The target is the molybdopterin synthase sulfur carrier subunit from Dictyosteliales.

Target sequence: MSNQFKILLFAKVKEVIGKDSIFIDLPLDESTSFNLIRKLKHIYPQISSTLEVSLLAVNQEYISRDQDIKINSNDEIAIIPPVSGG

Starting nanobody, numbered sequentially along the chain: QVQLVESGGGLVQAGGSLRLSCAASESISSLDLVGWFRQAPGPEREFVATIIIDVDKTYYRNSVKGRFTISRDNAKNTVYLQMNNMKPEDTAVYYCAALKDSGDEDEPDISYWGQGTQVTVSS

All structures and binding effects described here are computational predictions, and none was measured in an experiment.

What happens when T50I and K57E are made together in the nanobody's CDR2? Thr50 only grazes the target's Ile80, while Lys57 rests against the target's Leu8 and forms a salt bridge with its Glu76.

The pair is predicted to destabilize the complex severely, so the parent sequence, meaning the best design so far, stays. The mutant has no reliable pose. Placing a negative charge opposite Glu76 is a plausible cause, though Ile50 may share the blame.

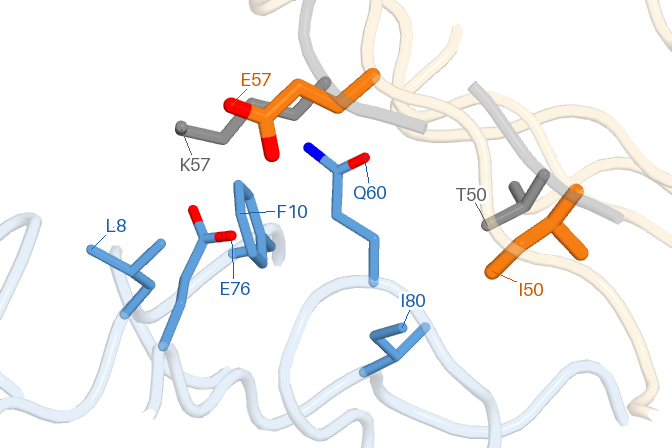
K57E and T50I beside target Leu8, Phe10, Gln60, Glu76 and Ile80, with old side chains gray, new ones orange and target residues blue. Only one of the repeated predictions is pictured each time, with dashes for its possible hydrogen bonds; a bond that most other predictions lack is treated as absent in the text.

How does the nanobody respond to I52V with D104I? Ile52 in CDR2 lies against the target's Phe10, and Asp104 in CDR3 makes a backbone hydrogen bond to the target's Lys12.

The edits are predicted to be harmless but bring no gain, and neither is kept. Val52 still meets Phe10, Ile104 scarcely reaches Lys12, and the binder's Ser111 settles against target Ser84. The smaller valine apparently covers Phe10 well enough.

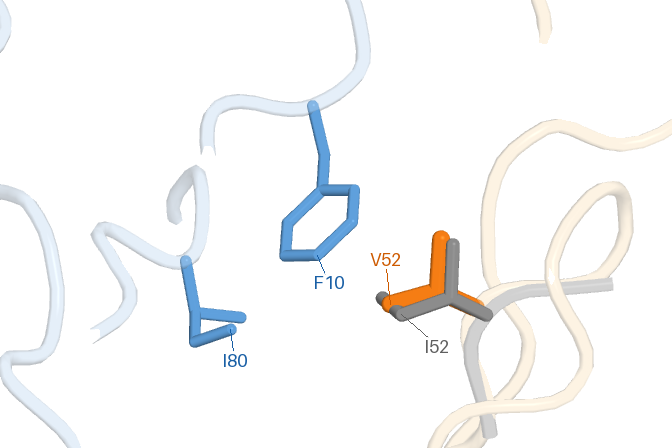
I52V with target Phe10 and Ile80.

What does S111L do? Ser111, late in CDR3, hydrogen-bonds to the backbone of Ser84 in the target's tail.

This edit is strongly disfavored by the calculation and is dropped. No dependable binding arrangement emerges. Leucine lacks the hydroxyl and adds bulk, and either change could matter so close to the target's backbone.

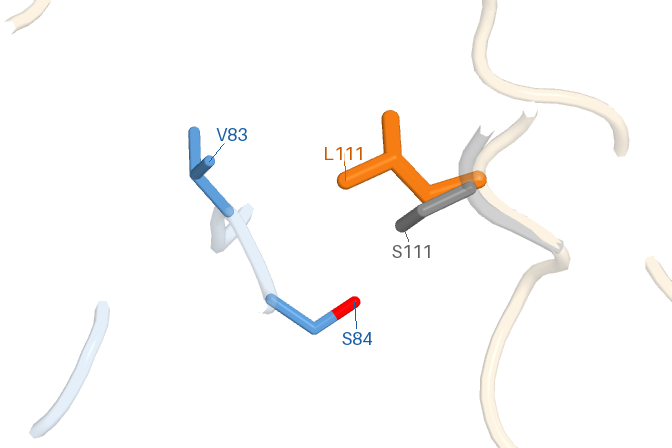
S111L with target Val83 and Ser84.

What is the effect of D109T? Asp109 in CDR3 leans on the target's Lys12 but also lies near the like-charged Glu15.

The edit is expected to reduce affinity sharply, and Asp109 stays. Thr109 hardly touches Lys12, and the binder's Asp104 loses its backbone hydrogen bond to that lysine. Aspartate may help position the loop around Lys12, a role that could outweigh any repulsion from Glu15.

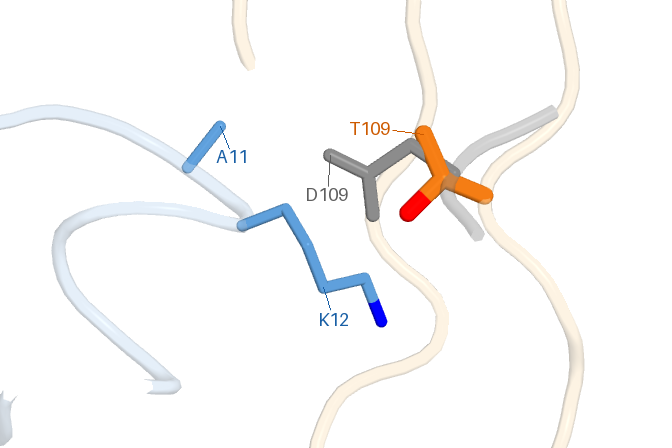
D109T with target Ala11 and Lys12.

How do D32I and L33I fare in CDR1? Asp32 sits against the target's Ala11, while Leu33 just brushes its Ile80, Pro81 and Val83.

Predicted affinity is essentially unchanged, so the parent sequence is retained. Ile32 keeps the Ala11 contact, Ile33 packs against Pro81, and the binder's Thr58 gains a hydrogen bond to target Gln60. However, the binder's Asp54 loses its salt bridge with target Lys14, and its Tyr59 leaves Phe10. The gains and losses seem to cancel.

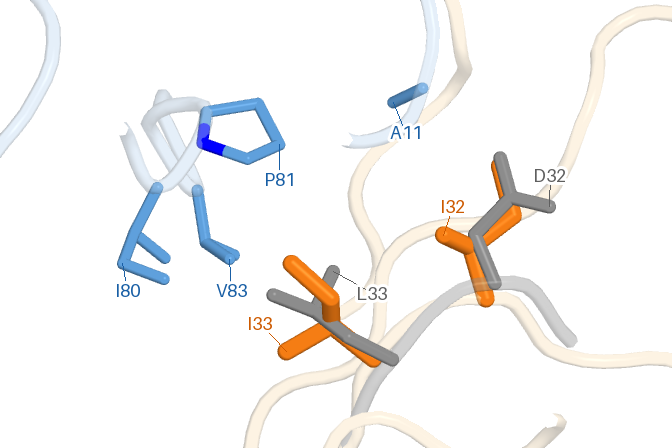
L33I and D32I with target Ala11, Ile80, Pro81 and Val83.

What about S111Q? This puts a longer polar side chain in place of the serine that bonds to the backbone of target Ser84.

It is expected to hurt considerably and is not adopted. Gln111 retains the hydrogen bond and packs against Val83 and Ser84, and the binder's Leu99 also reaches Val83. But the binder's Trp113 loses contact with Gly86, the target's terminal residue. A hydrogen bond alone is evidently insufficient, and the extra length may displace the tail.

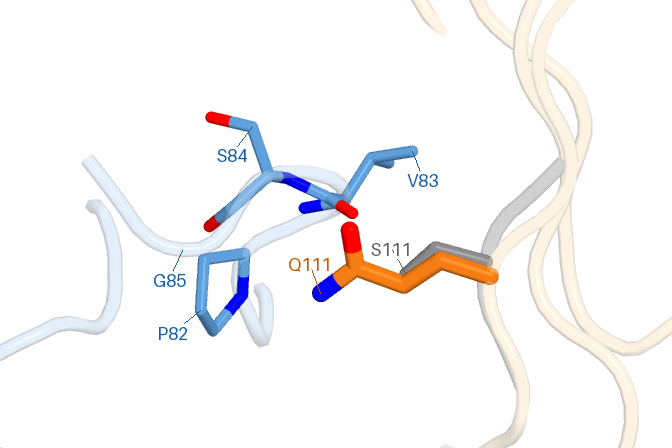
S111Q with target Pro82, Val83, Ser84 and Gly85.

What follows from A97H? Ala97, at the base of CDR3, makes only glancing contact with the target's Val83.

The edit is predicted to be very harmful, and alanine remains. The mutant cannot be placed on the target with confidence. There may be no room for a polar ring between the nanobody's body and Val83.

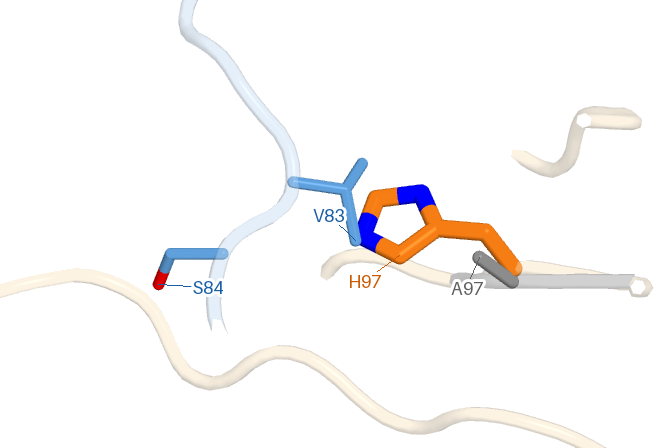
A97H laid onto the earlier design's pose, with target Val83 and Ser84.

How does I52L compare with the parent sequence? It exchanges the isoleucine touching target Phe10 for an isomer that branches farther from the backbone.

The calculation disfavors it by a wide margin, so it is discarded. No credible pose is found. Since valine was tolerated in an earlier mutant, side-chain shape probably matters here beyond hydrophobicity alone.

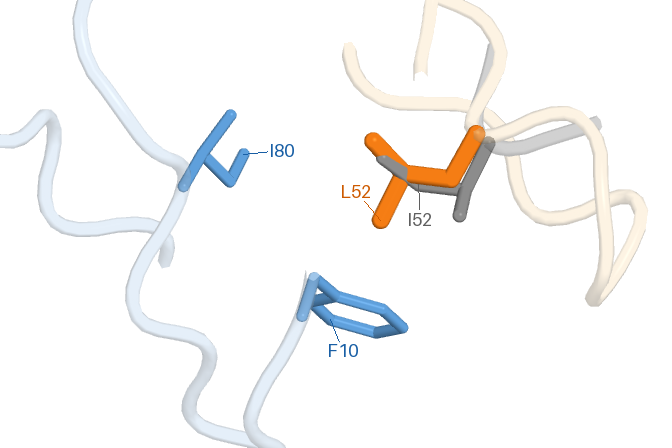
I52L with target Phe10 and Ile80.

And what does I52M do? The same isoleucine against Phe10 now becomes an unbranched, flexible residue.

This edit is predicted to stabilize the complex, and the mutant becomes the parent sequence. Met52 keeps Phe10 and extends to the target's Ile80. Its slender chain can probably follow the hydrophobic surface between them in a way that leucine's forked end cannot.

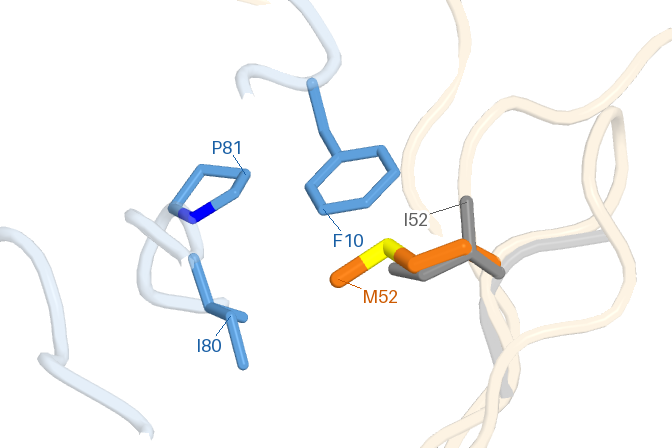
I52M with target Phe10, Ile80 and Pro81.

What happens when E105R reverses a charge in CDR3? In the current parent sequence, Glu105 only skims the target's Lys12 and Glu15.

The edit is expected to enhance affinity and is carried forward alongside Met52. Arg105 lies against Glu15 and hydrogen-bonds to the backbone of target Val16, while the binder's Met52 also reaches Pro81. A long, positive side chain probably suits the acidic Glu15 better, and it can donate a hydrogen bond to a backbone carbonyl.

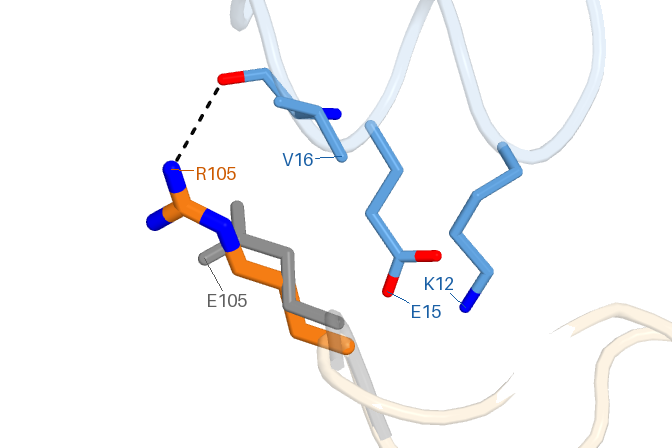
E105R with target Lys12, Glu15 and Val16.

How does D101H change things? Asp101 in CDR3 now forms a salt bridge with the target's Lys12 while sitting close to the like-charged Glu15.

The calculation finds little difference, and the edit is set aside. His101 packs against Glu15 and hydrogen-bonds to it, but the salt bridge is gone, as is one between the binder's Asp109 and Lys12. The binder's Asp32 and Tyr59 also slip off Ala11 and Phe10, respectively. A better match to Glu15 seems to be offset by these losses.

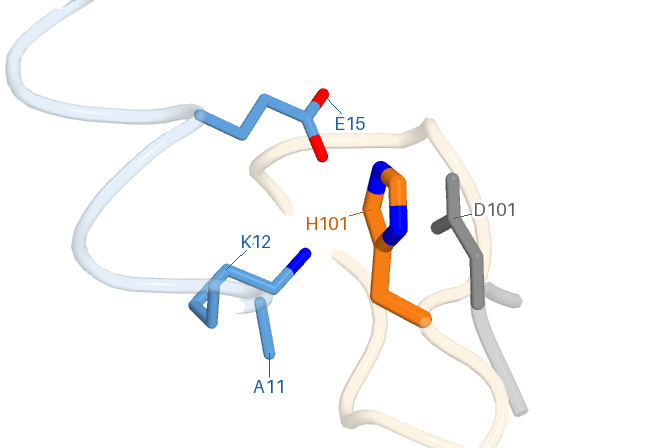
D101H with target Ala11, Lys12 and Glu15.

What comes of pairing Y59M with R105K? Tyr59 in CDR2 spans the target's Phe10, Ala57, Gln60, Tyr62, Ala78 and Ile80. Arg105 contacts Glu15 and the Val16 backbone.

Together they are predicted to destabilize the complex greatly, and both are rejected. The mutant yields no trustworthy pose. Losing the broad aromatic ring is the likelier cause, since lysine preserves the charge at 105, but the edits are not separated here.

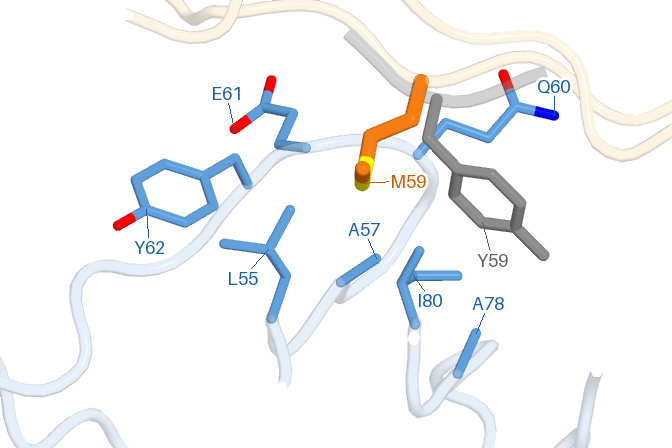
Y59M with target Leu55, Ala57, Gln60, Glu61, Tyr62, Ala78 and Ile80.

What does M52Y do? Met52 currently nestles against the target's Phe10, Ile80 and Pro81.

It is expected to hurt substantially, so methionine stays. Tyr52 touches Phe10 and Ile80 but not Pro81. The binder's Lys57 shifts from Leu8 to Phe10, and its Asp32 and Leu33 lose Ala11 and Pro81, respectively. The rigid ring may be too large, pushing neighboring residues out of place.

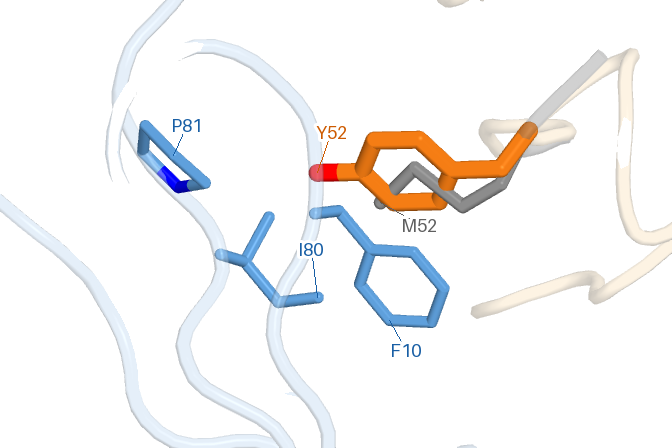
M52Y with target Phe10, Ile80 and Pro81.

How do T50W and Y59F behave together? In this parent sequence, Thr50 touches and hydrogen-bonds to the target's Tyr62, and Tyr59 covers the patch from Phe10 and Ile80 across to Gln60 and Tyr62.

The combination is predicted to be highly harmful and is left behind. Trp50 keeps the bond to Tyr62 and reaches Val83, and CDR3 gains contacts with Ala11, Lys12 and Glu15. Yet Phe59 retains only Ala57, Gln60 and Ala78, and the binder's Leu33, Phe37 and Phe47 lose Pro81, Val83 and Leu55, respectively. Tryptophan may wedge the surfaces apart, although the missing tyrosine hydroxyl could also contribute.

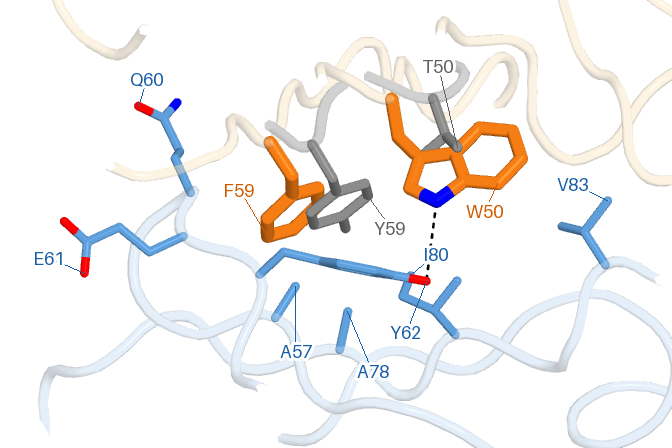
Y59F and T50W with target Ala57, Gln60, Glu61, Tyr62, Ala78, Ile80 and Val83.

What is the result of L33Y with Y59D? Leu33 rests on the target's Pro81, and Tyr59 lies across the largely nonpolar patch around Ala57, Ala78 and Ile80.

Affinity is expected to fall steeply, and the parent sequence stands. No convincing complex is modelled. A short, charged aspartate seems poorly suited to that patch, and Tyr33 may also crowd Pro81.

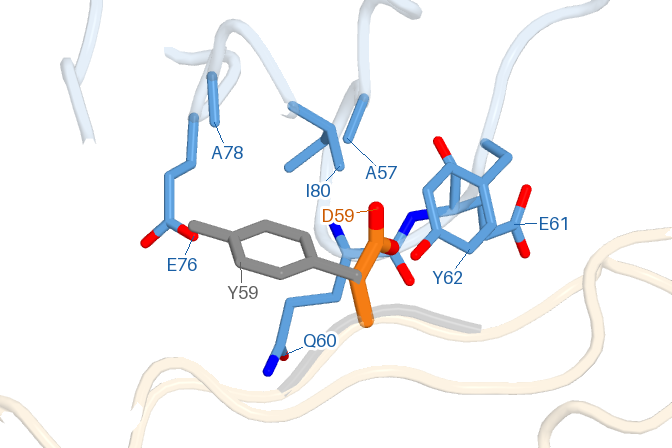
Y59D laid onto the earlier design's pose, with target Ala57, Gln60, Glu61, Tyr62, Glu76, Ala78 and Ile80.

What happens with T58Y and S111G? Thr58 in CDR2 makes a backbone hydrogen bond to the target's Gln60, and Ser111 bonds to the Ser84 backbone.

This mutant is heavily disfavored by the calculation, so neither edit survives. Tyr58 and Gly111 barely reach their partners, both hydrogen bonds vanish, and the binder's Leu33 loses Pro81. The result fits a need for a small polar residue at 111, though either edit could be responsible.

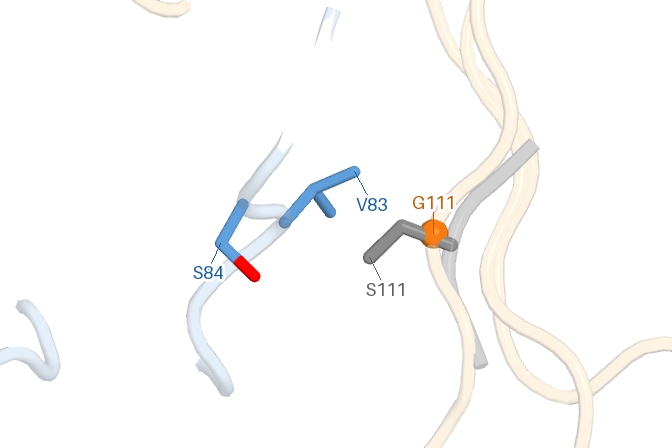
S111G with target Val83 and Ser84.

How does R105K fare alongside E107L? Arg105 engages the target's Glu15 and Val16, while Glu107 in CDR3 makes a backbone hydrogen bond to Lys12.

The pair is predicted to be roughly neutral and is not taken up. Lys105 packs against Glu15 and Val16, with a backbone hydrogen bond to Glu15. Leu107 keeps the bond to Lys12, which needs no particular side chain. The binder's Asn62 loses its hydrogen bond to Glu61, and its Asp109 loses the salt bridge with Lys12. Lysine seems an acceptable substitute, which points further toward Y59M as the problem in the earlier pairing.

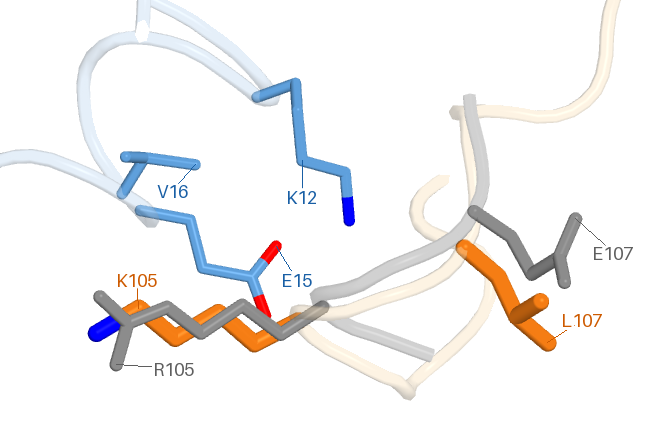
R105K and E107L with target Lys12, Glu15 and Val16.

What if D101H is combined with D32E? Asp32 touches the target's Ala11, and Asp101 pairs with Lys12 while lying near Glu15.

The combination is expected to help, and both edits are kept. His101 again packs against Glu15 and hydrogen-bonds to it, but this time position 32 stays on Ala11. The binder's Arg105 gains hydrogen bonds involving the backbone at Lys12 and Glu15, while its Asp104 and Asp109 give up contacts with Lys12, so those particular contacts are not indispensable. Because D101H alone made little difference, the longer Glu32 probably tips the balance, though it is never tested without His101.

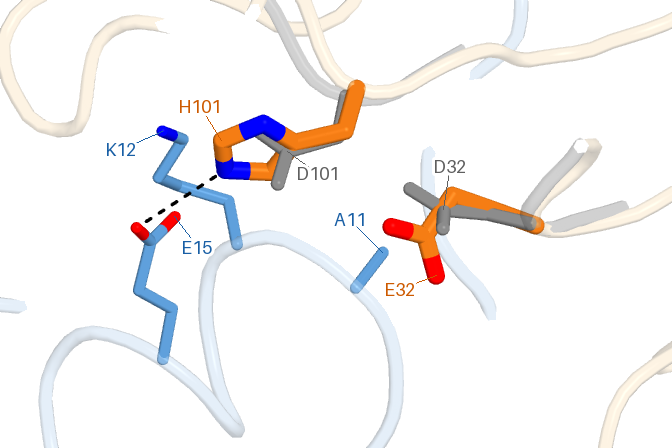
D101H and D32E with target Ala11, Lys12 and Glu15.

The best design overall carries D32E, I52M, D101H and E105R. It has a confidently modelled interface and is predicted to bind far better than the starting nanobody.

Final sequence: QVQLVESGGGLVQAGGSLRLSCAASESISSLELVGWFRQAPGPEREFVATIMIDVDKTYYRNSVKGRFTISRDNAKNTVYLQMNNMKPEDTAVYYCAALKHSGDRDEPDISYWGQGTQVTVSS

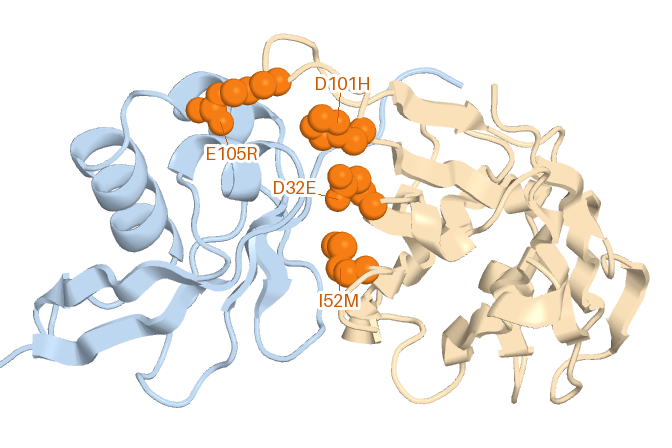
The whole final complex, with the target pale blue, the binder pale orange and side chains that differ from the start as orange spheres.

The predictions favor a binder that covers the target's hydrophobic surface around Phe10, Ala57, Ala78 and Ile80 with Tyr59 and a flexible Met52. Leucine and tyrosine are disfavored at 52, and every mutant replacing Tyr59 fares much worse, though always with a second edit. Around this center, the modelled binder pairs Lys57 with target Glu76 and Asp54 with Lys14, while its Tyr60 makes backbone hydrogen bonds with Gln60 and Tyr62.

Near the target's Glu15, the predictions favor a long, positive residue at binder position 105, and histidine at 101 when Glu32 accompanies it. Removing acidic residues is not always helpful, since Asp109 is strongly preferred to threonine. Along the target's tail, from Val83 to Gly86, the binder's Phe37 and Trp113 supply the packing, and the predictions favor keeping Ala97 small and Ser111 small and polar. Added bulk at either position is best avoided.